The site on this DUF59 domain-containing protein from Oceanispirochaeta posed a mixed chemical problem: covering aromatic rings, prolines and a methionine while accommodating the charged residues around them. The starting binder was a helical minibinder of 73 residues. All structures and binding effects here were computed, and none was tested experimentally.

Target: MEDSLKDKKEIENSFFEQLGEIYDPEIMAPITDLGLIYRIELKEDKSVEVDFTLTYPGCPWGPVLEKSIRKTLKRKNEWLDDVKTSMVFDPPWQVQFAKEELRIAMGYPI

Starting binder: SSREERFEKIIKFYRKIVREFKKHGVSEEFIDKMRKLLDQYEDIDDRKEFEELMKLLERKEEAAIAEAKAKNQ

Folding the sequences together gives this model.
């Protein structure tokens, strides 16, 4: 019972780490470091829901990133029945969502 | 097939990147990031998405070379 919930959170954390292999093509940095992954939730039906965003709404790379998310999780987790992605813009992405070291490298104030 | 054509474009671009970046002294870090992007997106099925990605990467290549040349006194 508590072990199955703990397993769920550990699995969701592994999904987050796996998504660190996906780079935003314009910024050339992991989408996880940029704070583009808003939610990862493993469902009881062996599907996973992933909410992600873009650094700005007109960014043309949304479909490419969405496909990369689905491919990465399915390839690394063949036991998953489905990966459901949603591109969301609420809240709008802010540079403060990115890791500090990445903000410094991009020239933003701490 | 069109898949084979896309693979050939990626291979040619990768060889060009390695040759030109090392020739002009572009950082190894930038070269590694560019290689990772090419590997990450090599299997894009949609032709329009693939062509837009290749255009983006070409612009990044050109900017990196220009920056390296400017630092080359």
């Amino acid at each position: 019972m508590e072990d199955s919930l703990k397993d769920k959170k550990e699995i969701e954390n592994s999904f987050f780490e796996q998504l660190g292999e996906i780079y935003d093509p314009e910024i050339m940095a992991p989408i996880t470091d940029l704070g583009l992954i808003y939610r990862i939730e493993l469902k009881e039906d062996k599907s996973v829901e992933v909410d992600f965003t873009l650094t700005y709404p007109g960014c043309p790379w949304g479909p490419v990133l969405e496909k990369s998310i689905r491919k990465t999780l399915k390839r690394k987790n063949e036991w998953l029945d489905d990966v459901k992605t949603s591109m969301v813009f609420d809240p709008p992405w802010q540079v403060q969502f990115a890791k500090e070291e990445l903000r410094i490298a991009m020239g933003y104030p701490i | 097939s069109s898949r084979e054509e896309r693979f050939e474009k990626i291979i040619k671009f990768y060889r060009k990147i390695v040759r030109e970046f090392k020739k002009h002294g572009v950082s190894e870090e930038f070269i590694d990031k560019m290689r990772k992007l090419l590997d990450q997106y090599e299997d894009i099925d949609d032709r329009k998405e693939f062509e837009e990605l290749m255009k983006l990467l070409e612009r990044k290549e050109e900017a990196a070379i220009a920056e390296a040349k400017a630092k080359n006194q």

Initially, the binder's second helix lay across target loop residues I22, Y23, P25 and M28, while its third helix reached target E26, W61 and V64. The connecting loop made a salt bridge to target K71. All mutations below were in the binder.

### Candidate 1

The thing to know about F30->M with E49->L is that the pair weakened predicted binding. Binder F30 had touched target M28, while binder E49 met target V64 and paired with K67. Losing that salt bridge may have hurt, but no reliable pose emerged to check. The start remained the working design.

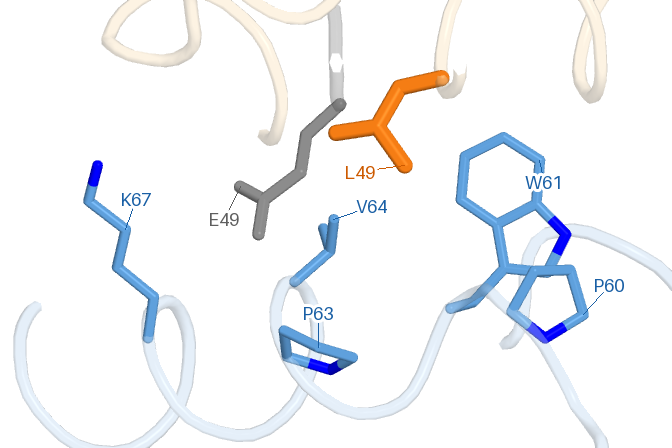
E49->L near target P60, W61, P63, V64 and K67, with the old side chain gray, the new one orange and target residues blue. Dashes in these pictures mark polar contacts in a single prediction; the text counts only contacts that most of the models share.

### Candidate 2

With L53->P and E62->Q, the binder was a stronger predicted hit and became the working design. In helix 3, leucine 53 had touched only target W61, whereas proline also reached P60 and V64. Binder position 62 made no lasting contact.

The pose shifted, bringing binder L37 and Y41 against target W61 and letting binder K33 hydrogen-bond to the target's M28 backbone. Binder Y41 lost its hydrogen bond to the target's Y23 backbone, and binder Y41 and E49 left target V64. Proline often strains helices, but its compact ring plausibly suited this patch.

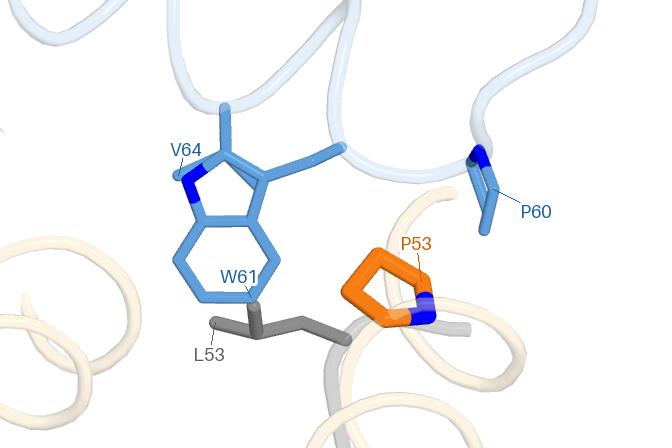
L53->P near target P60, W61 and V64, with the old binder overlaid on the new pose.

### Candidate 3

F30->M plus K36->R was expected to lower affinity sharply and was dropped. These helix 2 positions had rested against target M28 and Y23, respectively. Arginine kept the charge but brought a broader tip, perhaps awkward beside the tyrosine. Without a dependable pose, the cause stayed open.

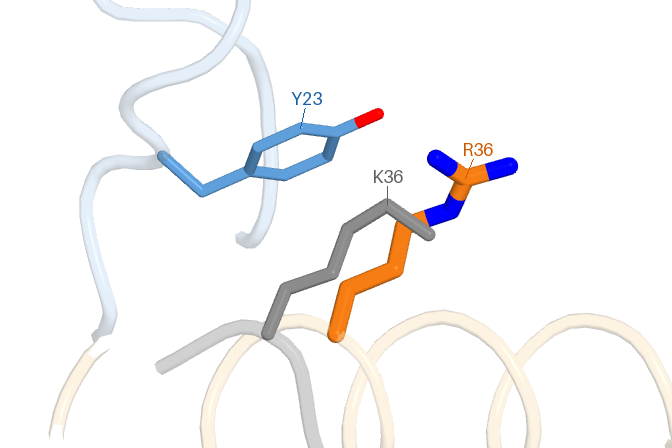
K36->R beside target Y23.

### Candidate 4

In the model, F30->L with L57->V made the binder far less sticky, so neither was kept. Binder F30 had covered target M28, and binder L57 had met target W61. Smaller side chains may have left gaps at both spots, although the binder's placement was uncertain.

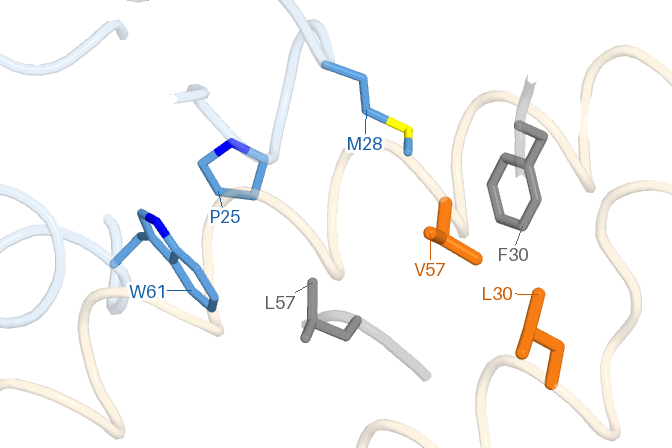
L57->V and F30->L overlaid on the earlier pose, near target P25, M28 and W61.

### Candidate 5

When K36->R and L37->F were modeled, the complex was greatly destabilized, and both were discarded. Binder K36 had flanked target Y23, while binder L37 sat among target Y23, P25, M28 and W61. No trustworthy pose remained. Arginine had now appeared in two large setbacks, though crowding by phenylalanine was also possible.

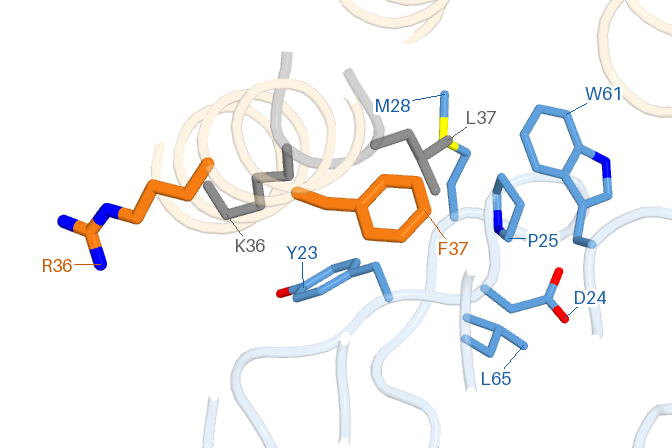
L37->F and K36->R near target Y23, D24, P25, M28, W61 and L65.

### Candidate 6

The main point about Y41->L with L56->I is that they greatly strengthened the predicted interaction, giving a new working design. Binder L41, in helix 2, kept tyrosine's contact with target W61 and added V64. Binder I56 touched target P25 and P60, just as leucine had. Target W61 also gained a contact with binder Q40 and a backbone hydrogen bond with binder P53. Removing the bulky tyrosine may have let the helices settle around the tryptophan.

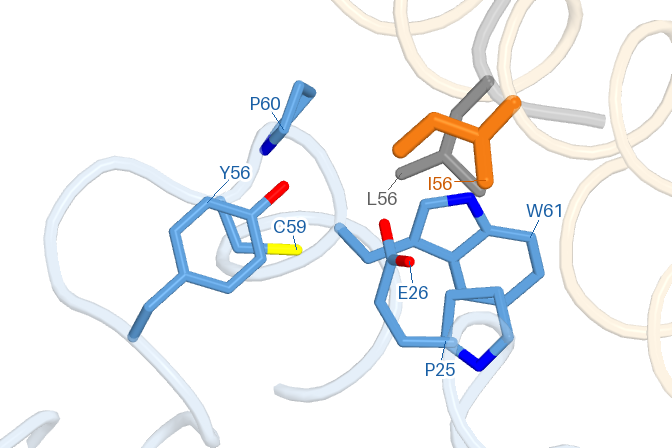
L56->I near target P25, E26, Y56, C59, P60 and W61.

### Candidate 7

The binder carrying F30->L and P53->R was a much weaker predicted hit and was set aside. Binder F30 had contacted target M28, and the proline had nestled against target P60, W61 and V64. A long, charged arginine seemed ill suited to that nonpolar patch, but the pose was unresolved, and F30->L had already featured in a setback.

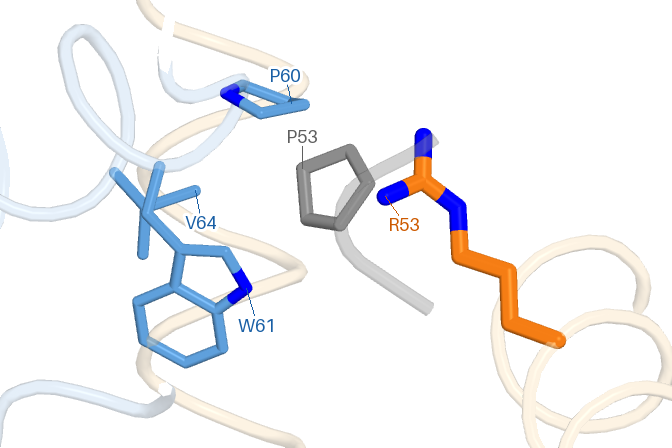
P53->R overlaid on the earlier pose, near target P60, W61 and V64.

### Candidate 8

F30->M with E42->M was expected to raise affinity, and both entered the working design. Binder M30 kept the contact with target M28, and binder M34 joined it, while position 42 stayed off the interface. Flexible methionines may have fitted together better here. The gain came despite losing the two recent links from binder Q40 and P53 to target W61, and a backbone hydrogen bond between binder D43 and target K67. Earlier setbacks involving F30->M therefore probably reflected its partners or background.

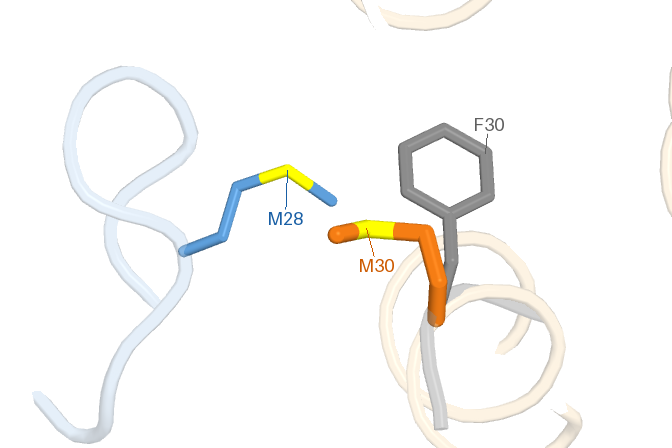
F30->M beside target M28.

### Candidate 9

E28->K and A63->E left the modeled binder about as sticky as before and were not retained. Neither position, in helices 2 and 3, engaged the target consistently. Binder D43 regained its backbone hydrogen bond with target K67, while binder L41 slipped off target W61.

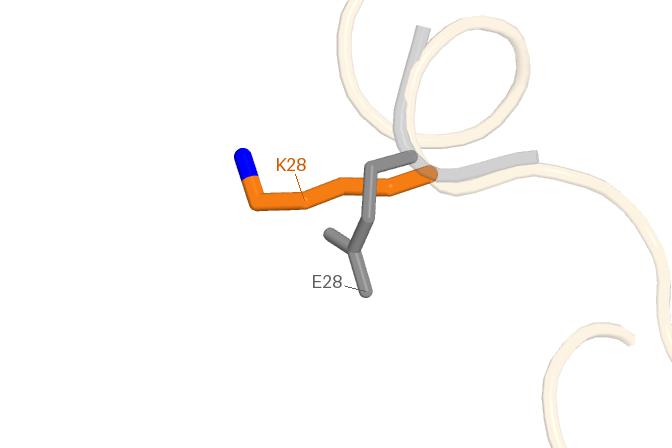
E28->K, with no target residue close enough to draw.

### Candidate 10

When F7->K and R47->D were modeled, the complex was essentially unaffected, and the working design stood. These helix 1 and helix 3 positions lay outside the interface, which probably explained the tolerance. Binder D45 gained a salt bridge to target K67, and binder L41 lost target W61.

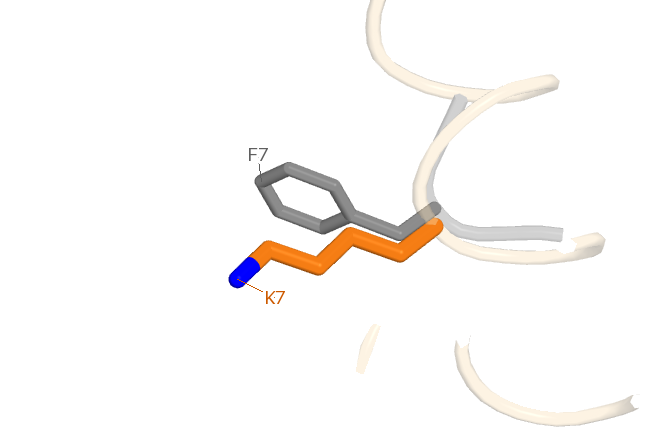
F7->K, with no target residue in drawing range.

### Candidate 11

The upshot of L37->F with D43->L was a weaker predicted interaction, so neither stayed. Phenylalanine kept leucine's neighbors and added target D24. In the binder's loop, L43 touched target K67, S68 and K71 but could not form aspartate's salt bridge to K71.

Binder Q40 moved from target I22 to W61, and binder I44 reached target P63, but binder M34 and L41 lost target M28 and W61, respectively. The missing charge pair or the larger ring could have outweighed the added contacts.

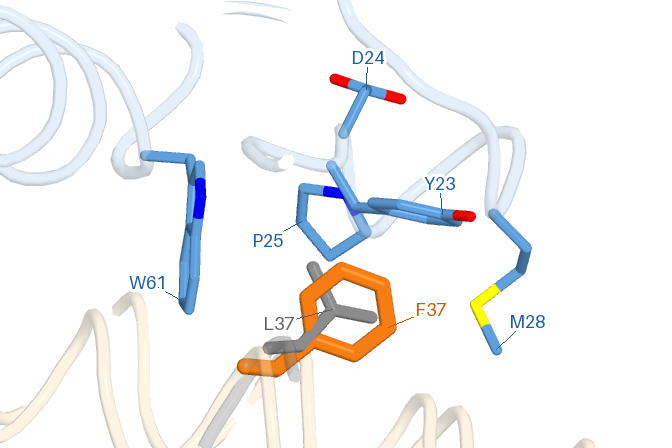
L37->F among target Y23, D24, P25, M28 and W61.

### Candidate 12

With K12->R and E28->K, the binder was predicted to be a comparable hit to the working design, which stayed. Neither position, in helices 1 and 2, held onto the target. Binder L41 again lost target W61, suggesting that this particular contact was dispensable.

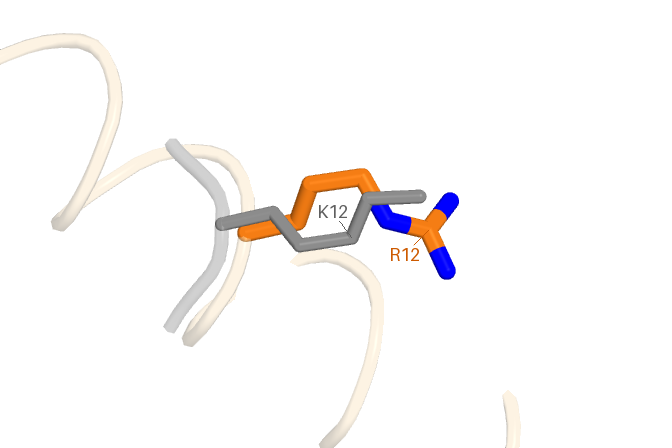
K12->R, with no target residue near enough to show.

### Candidate 13

I10->V plus A63->E was expected to leave affinity roughly intact and was not adopted. These helix 1 and helix 3 positions lacked stable target contacts before and after. Target K67 gained a backbone hydrogen bond with binder D43 and a salt bridge with binder D45, without evident benefit, perhaps because water competed for those groups.

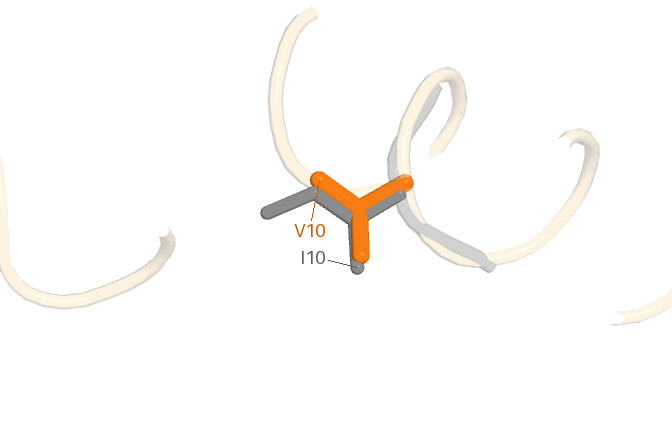
I10->V, with no target residue close enough to appear.

### Candidate 14

By prediction, K36->V and Q40->F rendered the binder much less sticky, and they were dropped. Binder K36 had leaned on target Y23, while binder Q40 touched target I22 and hydrogen-bonded to the Y23 backbone. Valine lacked lysine's reach, and the phenyl ring could not supply that bond. Either might explain why no convincing pose was found.

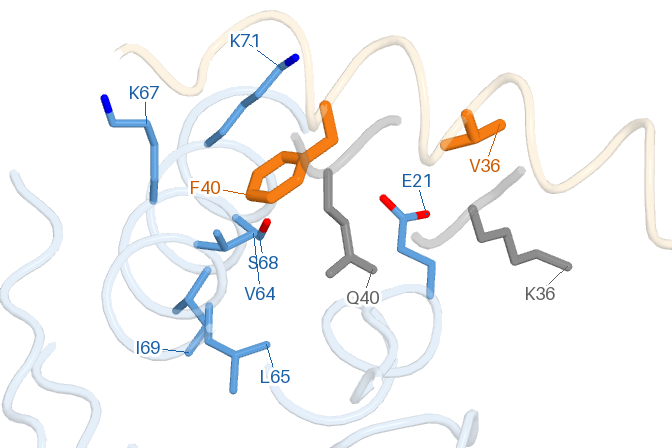
Q40->F and K36->V overlaid on the earlier pose, with target E21, V64, L65, K67, S68, I69 and K71.

### Candidate 15

Modeling E49->L with P53->L strongly destabilized the complex, so the working design was kept. Binder position 49 still touched target P63. The restored leucine 53 held target P60 and W61 but lost V64. Binder I56 also left target P25 and P60, and binder I44 left target K67. Together with candidate 2, this suggested that proline seated helix 3 better, though E49->L may have contributed.

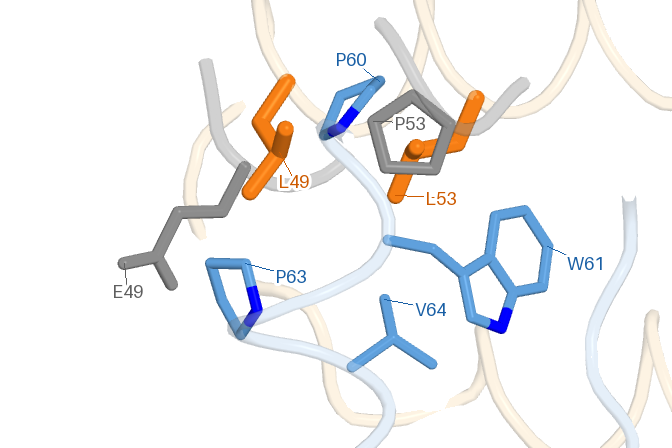
P53->L and E49->L near target P60, W61, P63 and V64.

### Candidate 16

The thing to know about I44->L with E52->D is that they severely weakened modeled binding and were rejected. Binder loop residue I44 had lain against target V64 and K67, and binder E52 against target P60. Altered branching or shorter reach may have spoiled the fit, but the pose was too uncertain to tell.

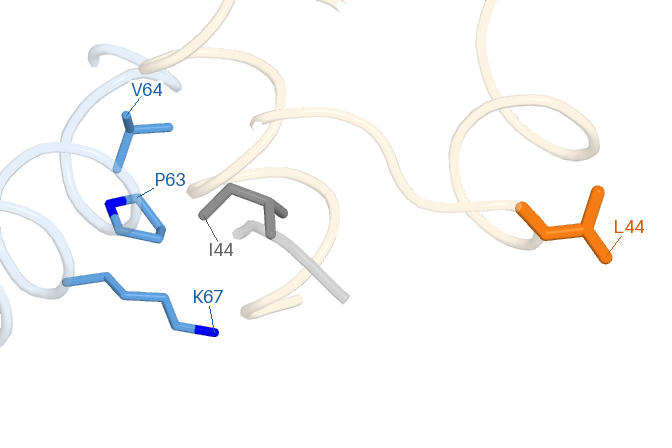
I44->L overlaid on the earlier pose, near target P63, V64 and K67.

### Candidate 17

The binder with R35->K and I56->L was a comparable predicted hit and did not replace the working design. Binder position 35 stayed clear of the interface, L56 retained target P25 and P60, and binder L41 lost target W61. This tolerated reversal pointed toward Y41->L as the likelier source of candidate 6's gain.

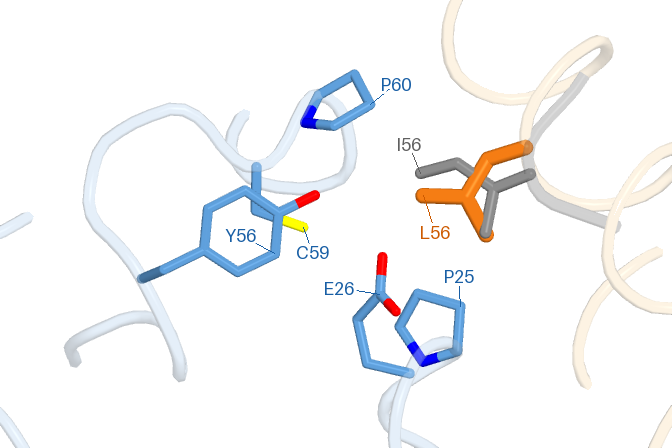
I56->L near target P25, E26, Y56, C59 and P60.

### Candidate 18

M30->F with L37->E was expected to lower affinity drastically, and neither was kept. Binder M30 had met target M28, and binder L37 had bridged target Y23, P25, M28 and W61. Burying a carboxylate there was probably costly, although no reliable pose emerged and the restored phenylalanine could have shared the blame.

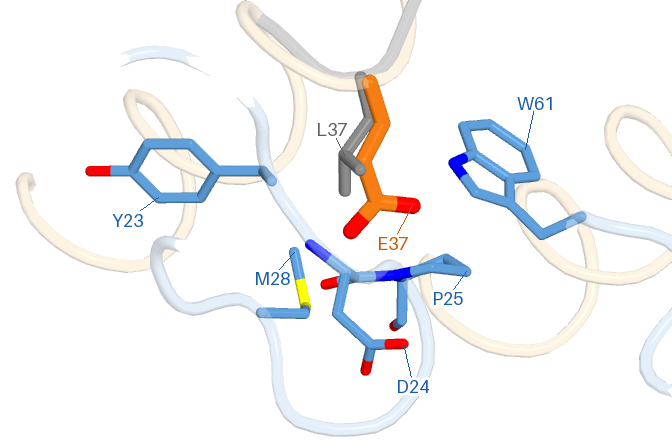
L37->E overlaid on the earlier pose, near target Y23, D24, P25, M28 and W61.

### What the predictions favored

Candidate 8 was best overall, with far stronger predicted binding than the start. It carried F30->M, Y41->L, E42->M, L53->P, L56->I and E62->Q.

Final binder: SSREERFEKIIKFYRKIVREFKKHGVSEEMIDKMRKLLDQLMDIDDRKEFEEPMKILERKEQAAIAEAKAKNQ

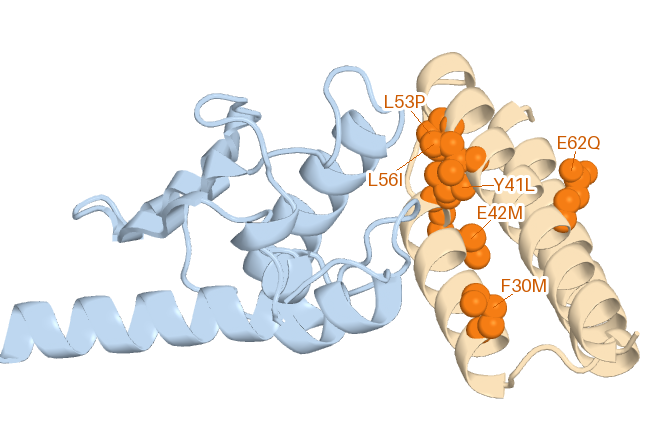
The final complex, with the target pale blue, the binder pale orange and side chains changed from the start as orange spheres.

Because mutations came in pairs, individual preferences remained inferences. The predictions favored a compact nonpolar center around target P25, P60 and W61: binder leucines at 37, 41 and 57, proline at 53, and isoleucine or leucine at 56. Binder methionines 30 and 34 covered target M28, and binder I44 covered target V64.

Around that center, the favored binder kept K33, Q40 and K60 for hydrogen bonds to the target's backbone, K36 against target Y23, and D43 paired with target K71. Mutations confined to positions off the interface mattered little. The predictions argued against charge or extra bulk at binder positions 37 and 53, leucine at 30 or 49, and replacing K36, and they urged caution with even conservative swaps at 44, 52 and 57.